The target is the FeoA domain protein from an unclassified Methanothrix.

Target sequence: MNSSGSVRGAGTPLALLPQGSEGIVKHVAADAVASGRLADIGLVPAARVRILISRPPGDLLVMVKQTRIALDREIAMKIIVKEDDAR

Starting nanobody, numbered sequentially rather than by an antibody scheme: QVQLVESGGGLVQAGGSLRLSCAASERTFSNYAMGWFRQAPGKEREFVAAILRSSDYADYADSVKGRFTISRDNNKNTISLQMNSLKPEDTAVYYCAALAFISGGSTHTNNDHWGQGTQVTVSS

This is the structural model for those sequences.
Amino acid sequence: MNSSGSVRGAGTPLALLPQGSEGIVKHVAADAVASGRLADIGLVPAARVRILISRPPGDLLVMVKQTRIALDREIAMKIIVKEDDAR
Amino acid sequence: QVQLVESGGGLVQAGGSLRLSCAASERTFSNYAMGWFRQAPGKEREFVAAILRSSDYADYADSVKGRFTISRDNNKNTISLQMNSLKPEDTAVYYCAALAFISGGSTHTNNDHWGQGTQVTVSS
């Protein structure tokens, strides 16, 4: 792989990914408290996240490490992912 | 404290139907996504269905799609699981759950919360 490890690559807020897609977390742009809560459930860089439900303006339901987690859109806007088209 | 109370379980013949119900406090109902899990003897608890707070949008395990329907009644602070075309493999204790929820606001939980469970037995 070429020098693709740069953080300059395009990222997309998790809240904006279409339902049914997957993303790989690049970084979490939330405050320390929220970031800690997200880390406790596995939403950290390199984690794979699948969108089970995402219908604006409502909450999201996502899959992380075989666990379903509900997120409000505010927090999901702060989780920056690289969309994974392997699905 | 999250308190969830299931009802509606019972014995039913294969091909039959049951409707499970779960009552929750107004605070739990209005702040959390809700769902159903089940556990058969000797097996791990498995996901059945979930429904978000403010919508009719639901997620289902593949094994129950087309046969089970989750719904919510905001006036009664309940969720329900309509189970049709029941099979012996649906036999399990069914648990109501409030799902783990991470929010930009003040309401958070890092883990699921469970009710006491209601037994569903499907005879062949």
């Amino acid at each position: 792989m070429n020098s693709s490890g740069s953080v300059r690559g395009a990222g997309t807020p998790l809240a904006l990914l279409p339902q049914g897609s997957e993303g790989i977390v690049k970084h979490v742009a939330a405050d320390a408290v929220a970031s800690g809560r997200l880390a406790d459930i596995g939403l950290v860089p390199a984690a794979r996240v699948r969108i089970l439900i995402s219908r604006p303006p409502g909450d999201l339901l996502v899959m992380v490490k075989q666990t379903r987690i509900a997120l409000d859109r505010e927090i999901a806007m702060k989780i920056i992912v690289k969309e994974d088209d392997a699905r | 404290q999250v308190q969830l109370v299931e009802s509606g379980g019972g014995l039913v013949q294969a091909g039959g139907s049951l409707r499970l119900s779960c009552a929750a406090s107004e605070r739990t109902f209005s702040n959390y996504a809700m769902g159903w899990f089940r556990q058969a003897p000797g097996k791990e608890r498995e996901f059945v269905a979930a429904i978000l707070r403010s919508s009719d949008y639901a997620d289902y395990a593949d094994s129950v799609k087309g046969r089970f329907t989750i719904s919510r009644d905001n006036n009664k602070n309940t969720i329900s699981l309509q189970m049709n075309s029941l099979k012996p493999e649906d036999t399990a204790v069914y648990y109501c759950a409030a799902l783990a929820f991470i929010s930009g606001g003040s309401t958070h939980t890092n883990n699921d919360h469970w009710g006491q469970g209601t037994q569903v037995t499907v005879s062949s």

Every structure here was computed, and every statement about binding comes from a prediction rather than a measurement.

In round 1's p.Ser103Leu/p.Gly104Asn/p.His108Asp variant, predicted recognition of the target was far poorer. In CDR3, Ser103 had rested against target Asp72, which leucine only grazed. Asn104 kept the backbone hydrogen bond to Asp72 and reached target Glu74 and Ile75, but Asp108 lost histidine's hydrogen bond and packing with target Arg37. Those losses may have outweighed the additions, and the starting design remained the running best.

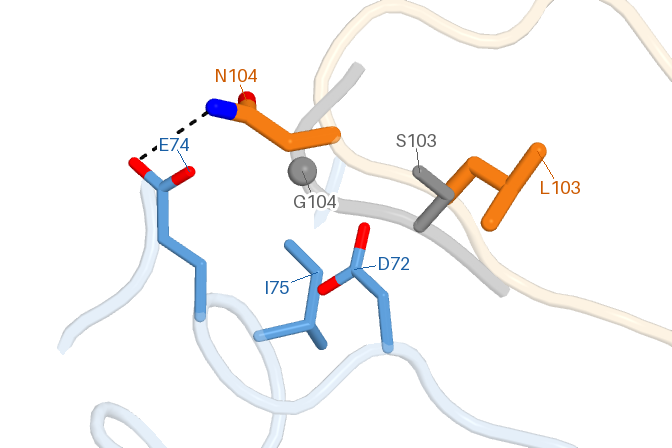
p.Gly104Asn and p.Ser103Leu beside target Asp72, Glu74 and Ile75, with old side chains gray, new ones orange and target residues blue. These views use one predicted model apiece and draw its polar contacts as dashes; the discussion ignores those that don't recur across predictions.

Let's talk about round 2, p.Arg53Tyr/p.Ser54Asp/p.Asp59Met. It hurt predicted binding badly, leaving no reliable pose. These CDR2 substitutions removed the salt bridges from binder Arg53 to target Asp59 and from binder Asp59 to target Arg68. They also put an acid near target Asp59, so a charge mismatch was a plausible cause.

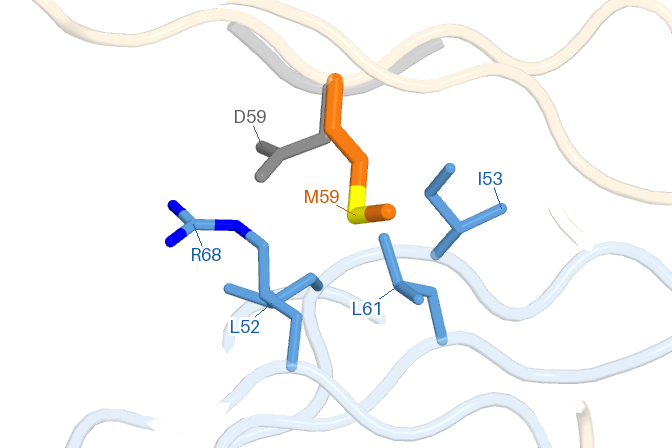
p.Asp59Met, laid onto the earlier pose, with target Leu52, Ile53, Leu61 and Arg68.

Predicted affinity following p.Leu99Val/p.Gly105Pro/p.Asn110Glu in round 3, with the running best as reference, decreased sharply. The binder could not be placed with confidence. Its Leu99 and Gly105 had only brushed the target, while Asn110 had hydrogen-bonded to target Asp40. Glutamate might have repelled that acid, and proline might have restricted CDR3.

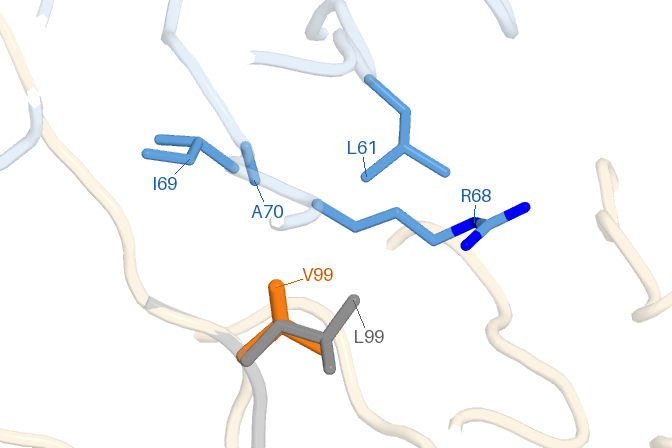
p.Leu99Val near target Leu61, Arg68, Ile69 and Ala70.

For round 4, the model suggested that p.His108Tyr enhanced recognition of the target. Tyrosine gave up histidine's hydrogen bond to the target's helical Arg37 but still lay against it, and a larger aromatic face may suit arginine's long side chain and flat tip. Over in CDR2, Asp56 and Tyr57 gained hydrogen bonds to target Arg55, and Tyr57 met target Gly58. This variant became the running best.

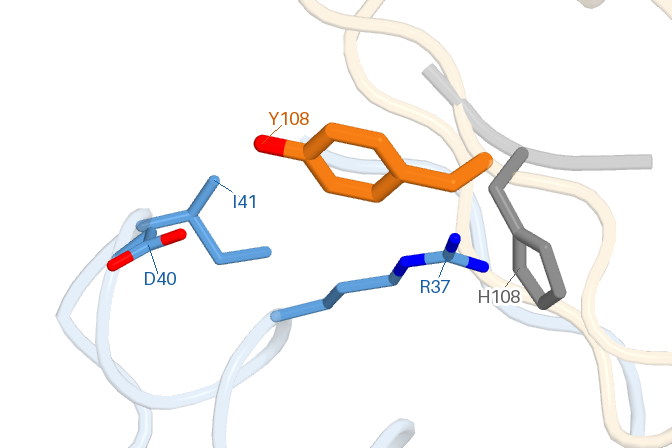
p.His108Tyr beside target Arg37, Asp40 and Ile41.

Had round 5's p.Arg53Pro/p.Ala58Thr/p.Tyr108Gln been adopted, the target would have been held much more weakly, by prediction. Pro53 could not keep the salt bridge to target Asp59, and Gln108 made no lasting contact where tyrosine had covered target Arg37. Binder position 58 stayed peripheral. Losing anchors in both loops probably explained the drop.

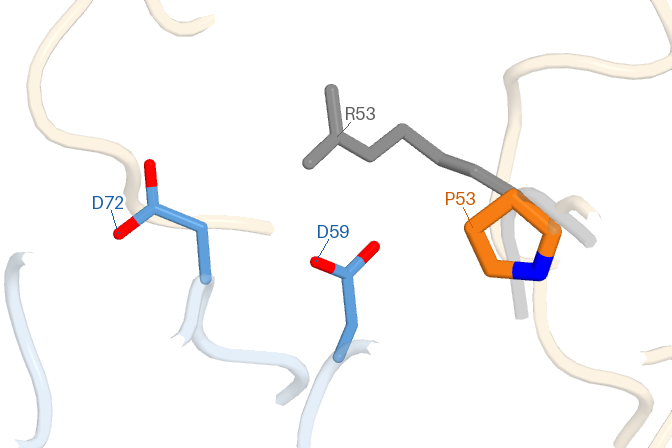
p.Arg53Pro with target Asp59 and Asp72.

In round 6's p.Arg53Gly/p.Tyr108Val/p.Asn110Ser variant, modelled recognition was poorer. The same anchors went, as neither Gly53 nor Val108 stayed in touch with the target. Position 110 had no persistent contact before or after. Binder Ser54 picked up a hydrogen bond to target Asp59, apparently too little to compensate.

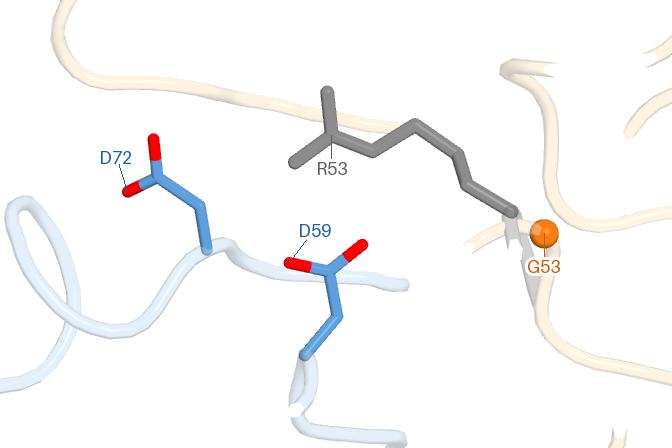
p.Arg53Gly with target Asp59 and Asp72.

Round 7 brought p.Tyr57Leu/p.Ile102Val/p.Ser103Pro. It hurt predicted binding considerably. Leu57 still lay against target Ile53 and Arg55 but lacked tyrosine's hydrogen bonds to the target loop's backbone. Val102 traded target Arg37 for Leu71 and kept its backbone pairing with Ala70 and Asp72, while Pro103 loosened the contact with Asp72. The substitutions' separate effects could not be told apart.

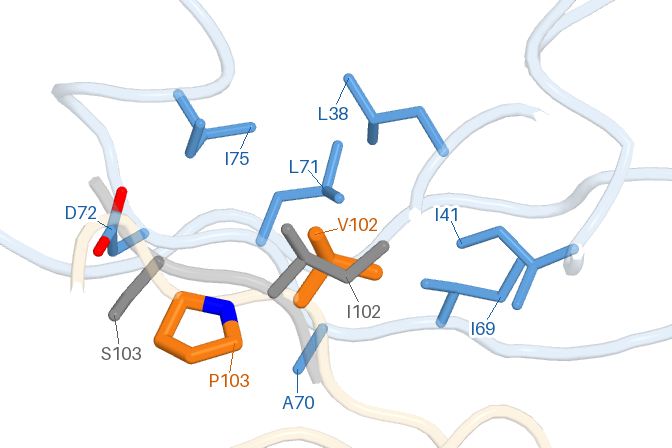
p.Ile102Val and p.Ser103Pro among target Leu38, Ile41, Ile69, Ala70, Leu71, Asp72 and Ile75.

Computed affinity following p.Phe101Arg in round 8 fell far below that of the running best. Phenylalanine had covered Ala70 and Leu71 on a target strand. Arginine kept Ala70 and formed a salt bridge with target Asp59, but lost Leu71, and CDR2's contacts around target Arg55 rearranged. This lone substitution suggested that a ring on the nonpolar patch was worth more than an extra charge pair.

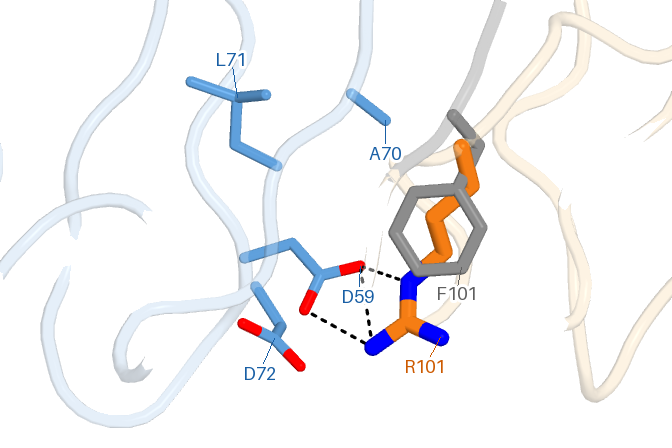
p.Phe101Arg beside target Asp59, Ala70, Leu71 and Asp72.

In round 9, the model suggested that p.Leu52Met/p.Phe101Ser/p.Gly105Pro hindered recognition. Binder Met52 kept leucine's contacts with target Ile53, Asp59 and Leu61, and Pro105 gained a backbone hydrogen bond to target Arg37. Ser101, however, no longer reached target Leu71, so the missing ring was again a likely contributor.

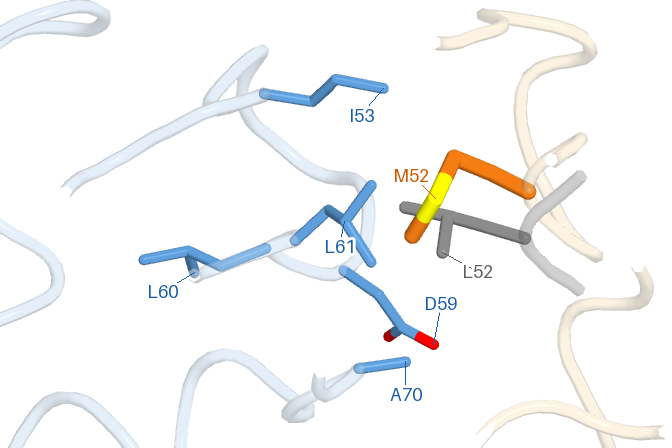
p.Leu52Met among target Ile53, Asp59, Leu60, Leu61 and Ala70.

With round 10's p.Arg53Lys/p.Leu99Asn/p.Ile102Ala, the target was predicted to be held far more weakly. No dependable pose emerged. Lysine kept the charge that had paired with target Asp59, Asn99 made a marginal position polar, and Ala102 removed a side chain that had sat against target Arg37, Leu38 and Ile41. Which change mattered was unresolved.

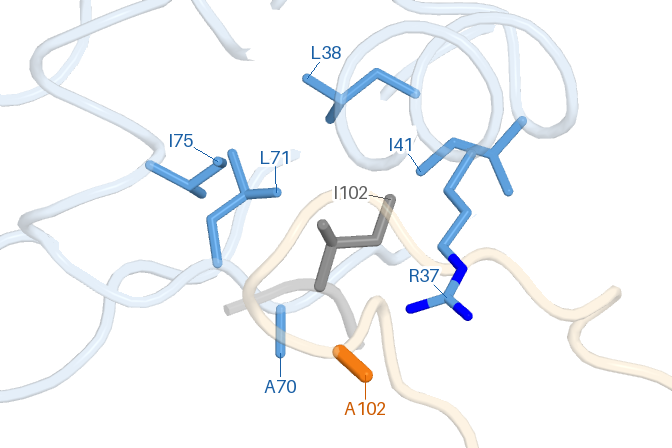
p.Ile102Ala, laid onto the earlier pose, with target Arg37, Leu38, Ile41, Ala70, Leu71 and Ile75.

In round 11's p.Leu52Phe/p.Tyr57Arg/p.Phe101Gln variant, predicted recognition was much poorer. Again the complex could not be modelled convincingly. Phenylalanine may have crowded the site that binder Leu52 filled against target Ile53 and Leu61. Arg57 also put a positive charge near target Arg55, and Gln101 took the ring off target Ala70 and Leu71.

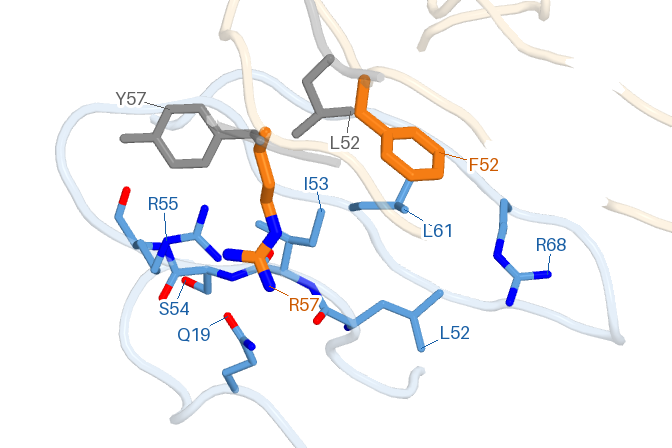
p.Tyr57Arg and p.Leu52Phe, laid onto the earlier pose, with target Gln19, Leu52, Ile53, Ser54, Arg55, Leu61 and Arg68.

Let's talk about round 12, p.Arg53Tyr/p.Ala100Pro/p.Phe101Tyr. It helped predicted binding, and all three substitutions entered the running best. Tyr53 lost the salt bridge, but binder Ser54 now lay against target Asp59 and hydrogen-bonded to its backbone. Pro100 kept alanine's packing on target Ile69 and backbone bond to Ala70, while Tyr101 still covered Ala70 and Leu71. Proline may have stiffened CDR3 in a useful shape, though no variant isolated it. Since Tyr53 had also appeared in round 2, its effect evidently depended on what accompanied it.

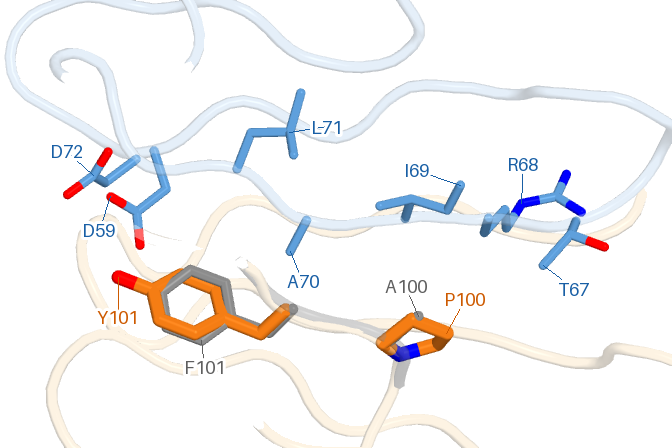
p.Phe101Tyr and p.Ala100Pro with target Asp59, Thr67, Arg68, Ile69, Ala70, Leu71 and Asp72.

Predicted affinity following p.Tyr53Pro/p.Ser54Arg/p.Ile102Ala in round 13 increased over the running best, which this variant replaced. Pro53 only skimmed target Asp59, but Arg54 restored a salt bridge to it, and binder Tyr101 hydrogen-bonded to it too. Ala102 gave up isoleucine's packing on the target helix while keeping the backbone bonds to Ala70 and Asp72. Meanwhile, binder Pro100 reached target Ile41 and Leu99 settled against target Arg68. The smaller residue may have let CDR3 reseat, although the gain belonged to the combination. Both Pro53 and Ala102 had fared badly in other company.

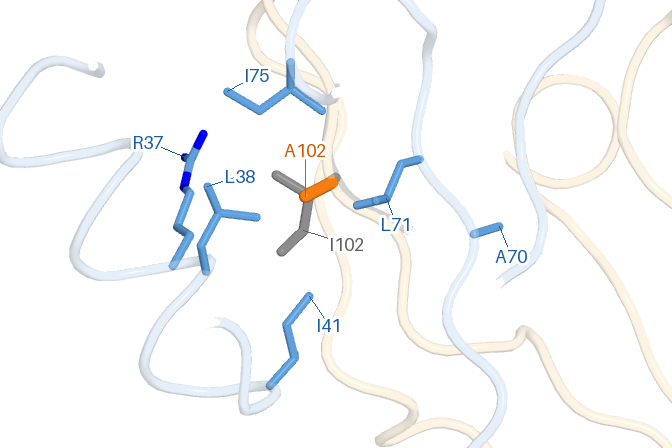
p.Ile102Ala beside target Arg37, Leu38, Ile41, Ala70, Leu71 and Ile75.

For round 14, the model suggested that p.Leu52Ile/p.Arg54Asn/p.Asp59Tyr severely hindered recognition. It found no trustworthy pose. The variant removed the charges that had paired with target Asp59 and Arg68, and changed the branching of the binder side chain resting on target Ile53, Leu60 and Leu61. As in round 2, losing both salt bridges was a likely cause.

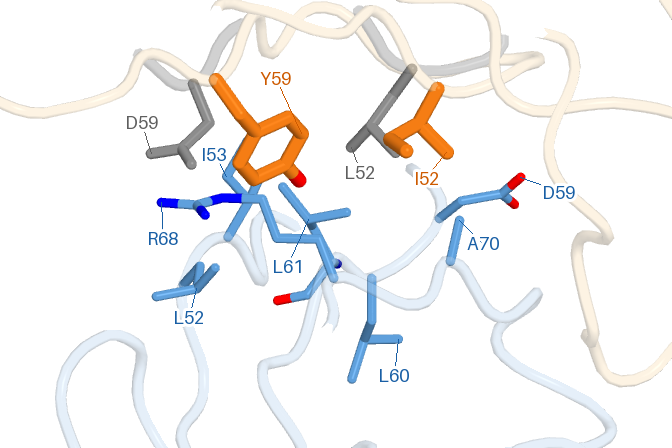
p.Asp59Tyr and p.Leu52Ile, laid onto the earlier pose, with target Leu52, Ile53, Asp59, Leu60, Leu61, Arg68 and Ala70.

Had round 15's p.Gly105Arg been adopted, the predicted hold on the target would have been weaker. Like glycine, arginine only brushed target Asp72 and Glu74, forming no salt bridge, and binder Leu99 lost its packing on target Arg68. The contacts explained little, though the loop may have benefited from glycine's flexibility.

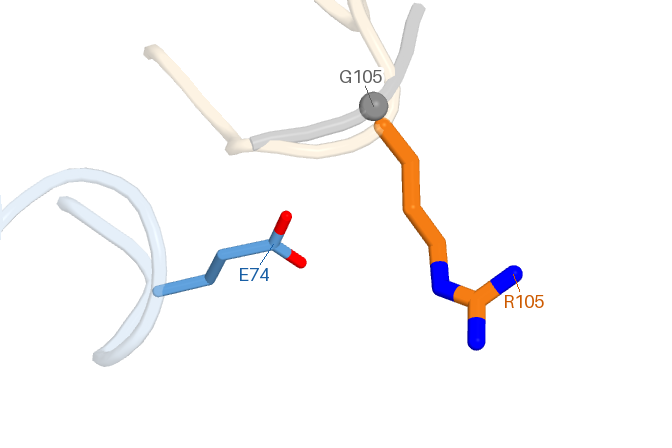
p.Gly105Arg near target Glu74.

In round 16's p.Leu52Val/p.Leu99Trp/p.Tyr101Met variant, computed recognition was far poorer. The shorter Val52 lost target Leu60, and the bulky Trp99 scarcely met target Arg68. Met101 still covered target Ala70 and Leu71 but lacked tyrosine's hydrogen bond to target Asp59. Binder Pro100 also came away from target Ile41 and Ile69, suggesting that CDR3 sat less snugly.

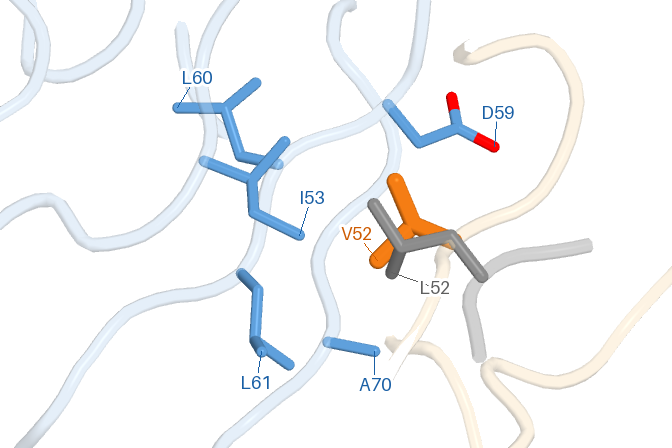
p.Leu52Val among target Ile53, Asp59, Leu60, Leu61 and Ala70.

Round 17 tried p.Leu99Glu/p.Tyr101Phe/p.Ser103Tyr. It hurt predicted binding greatly, with no credible pose. Glu99 replaced a nonpolar contact against target Arg68 with a charge, Phe101 removed the hydroxyl available to target Asp59, and Tyr103 added bulk beside target Asp72. Phenylalanine had served at 101 in earlier designs, which made the other two likelier suspects.

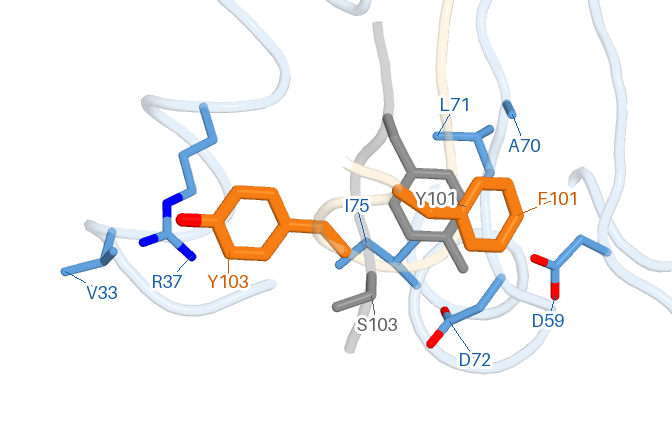
p.Tyr101Phe and p.Ser103Tyr, laid onto the earlier pose, with target Val33, Arg37, Asp59, Ala70, Leu71, Asp72 and Ile75.

The best design overall was the round 13 variant, predicted to bind far better than the start, with a confidently modelled interface. Relative to the start, it carried p.Arg53Pro/p.Ser54Arg/p.Ala100Pro/p.Phe101Tyr/p.Ile102Ala/p.His108Tyr.

Final sequence: QVQLVESGGGLVQAGGSLRLSCAASERTFSNYAMGWFRQAPGKEREFVAAILPRSDYADYADSVKGRFTISRDNNKNTISLQMNSLKPEDTAVYYCAALPYASGGSTYTNNDHWGQGTQVTVSS

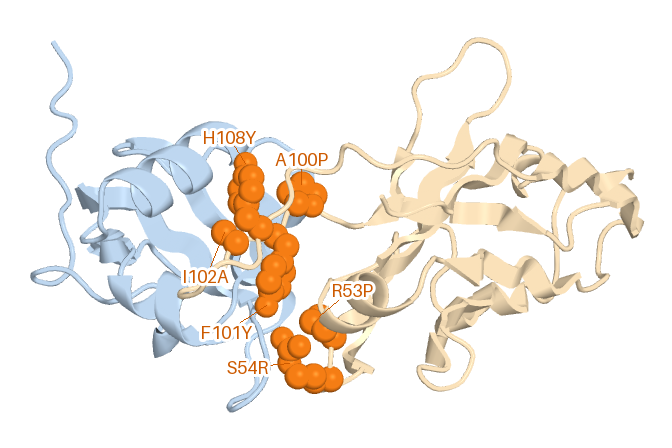
The final complex, with the target pale blue, the binder pale orange and side chains that differ from the start as orange spheres.

The predictions favored a CDR3 whose backbone, at binder positions 100, 102 and 104, paired with target Ala70 and Asp72. The best arrangement had proline at 100, alanine at 102, and small residues from 103 to 105. Aromatic rings were preferred at 101, over target Ala70 and Leu71, and at 108, where tyrosine lay against target Arg37 and Ile41.

In CDR2, they favored Leu52 against target Ile53 and Leu61, Tyr57 beside target Arg55, and complementary charges: binder Arg54 for target Asp59, and binder Asp59 for target Arg68. Framework Phe47 and CDR3 Leu99 also rested against that arginine.

The changes to avoid were removing either ring, putting arginine at 105, or stripping both CDR2 salt bridges together. Variants that replaced Leu52, Tyr57, Leu99 or Ser103 also fared worse in the predictions, but always alongside other substitutions, so those preferences were less certain.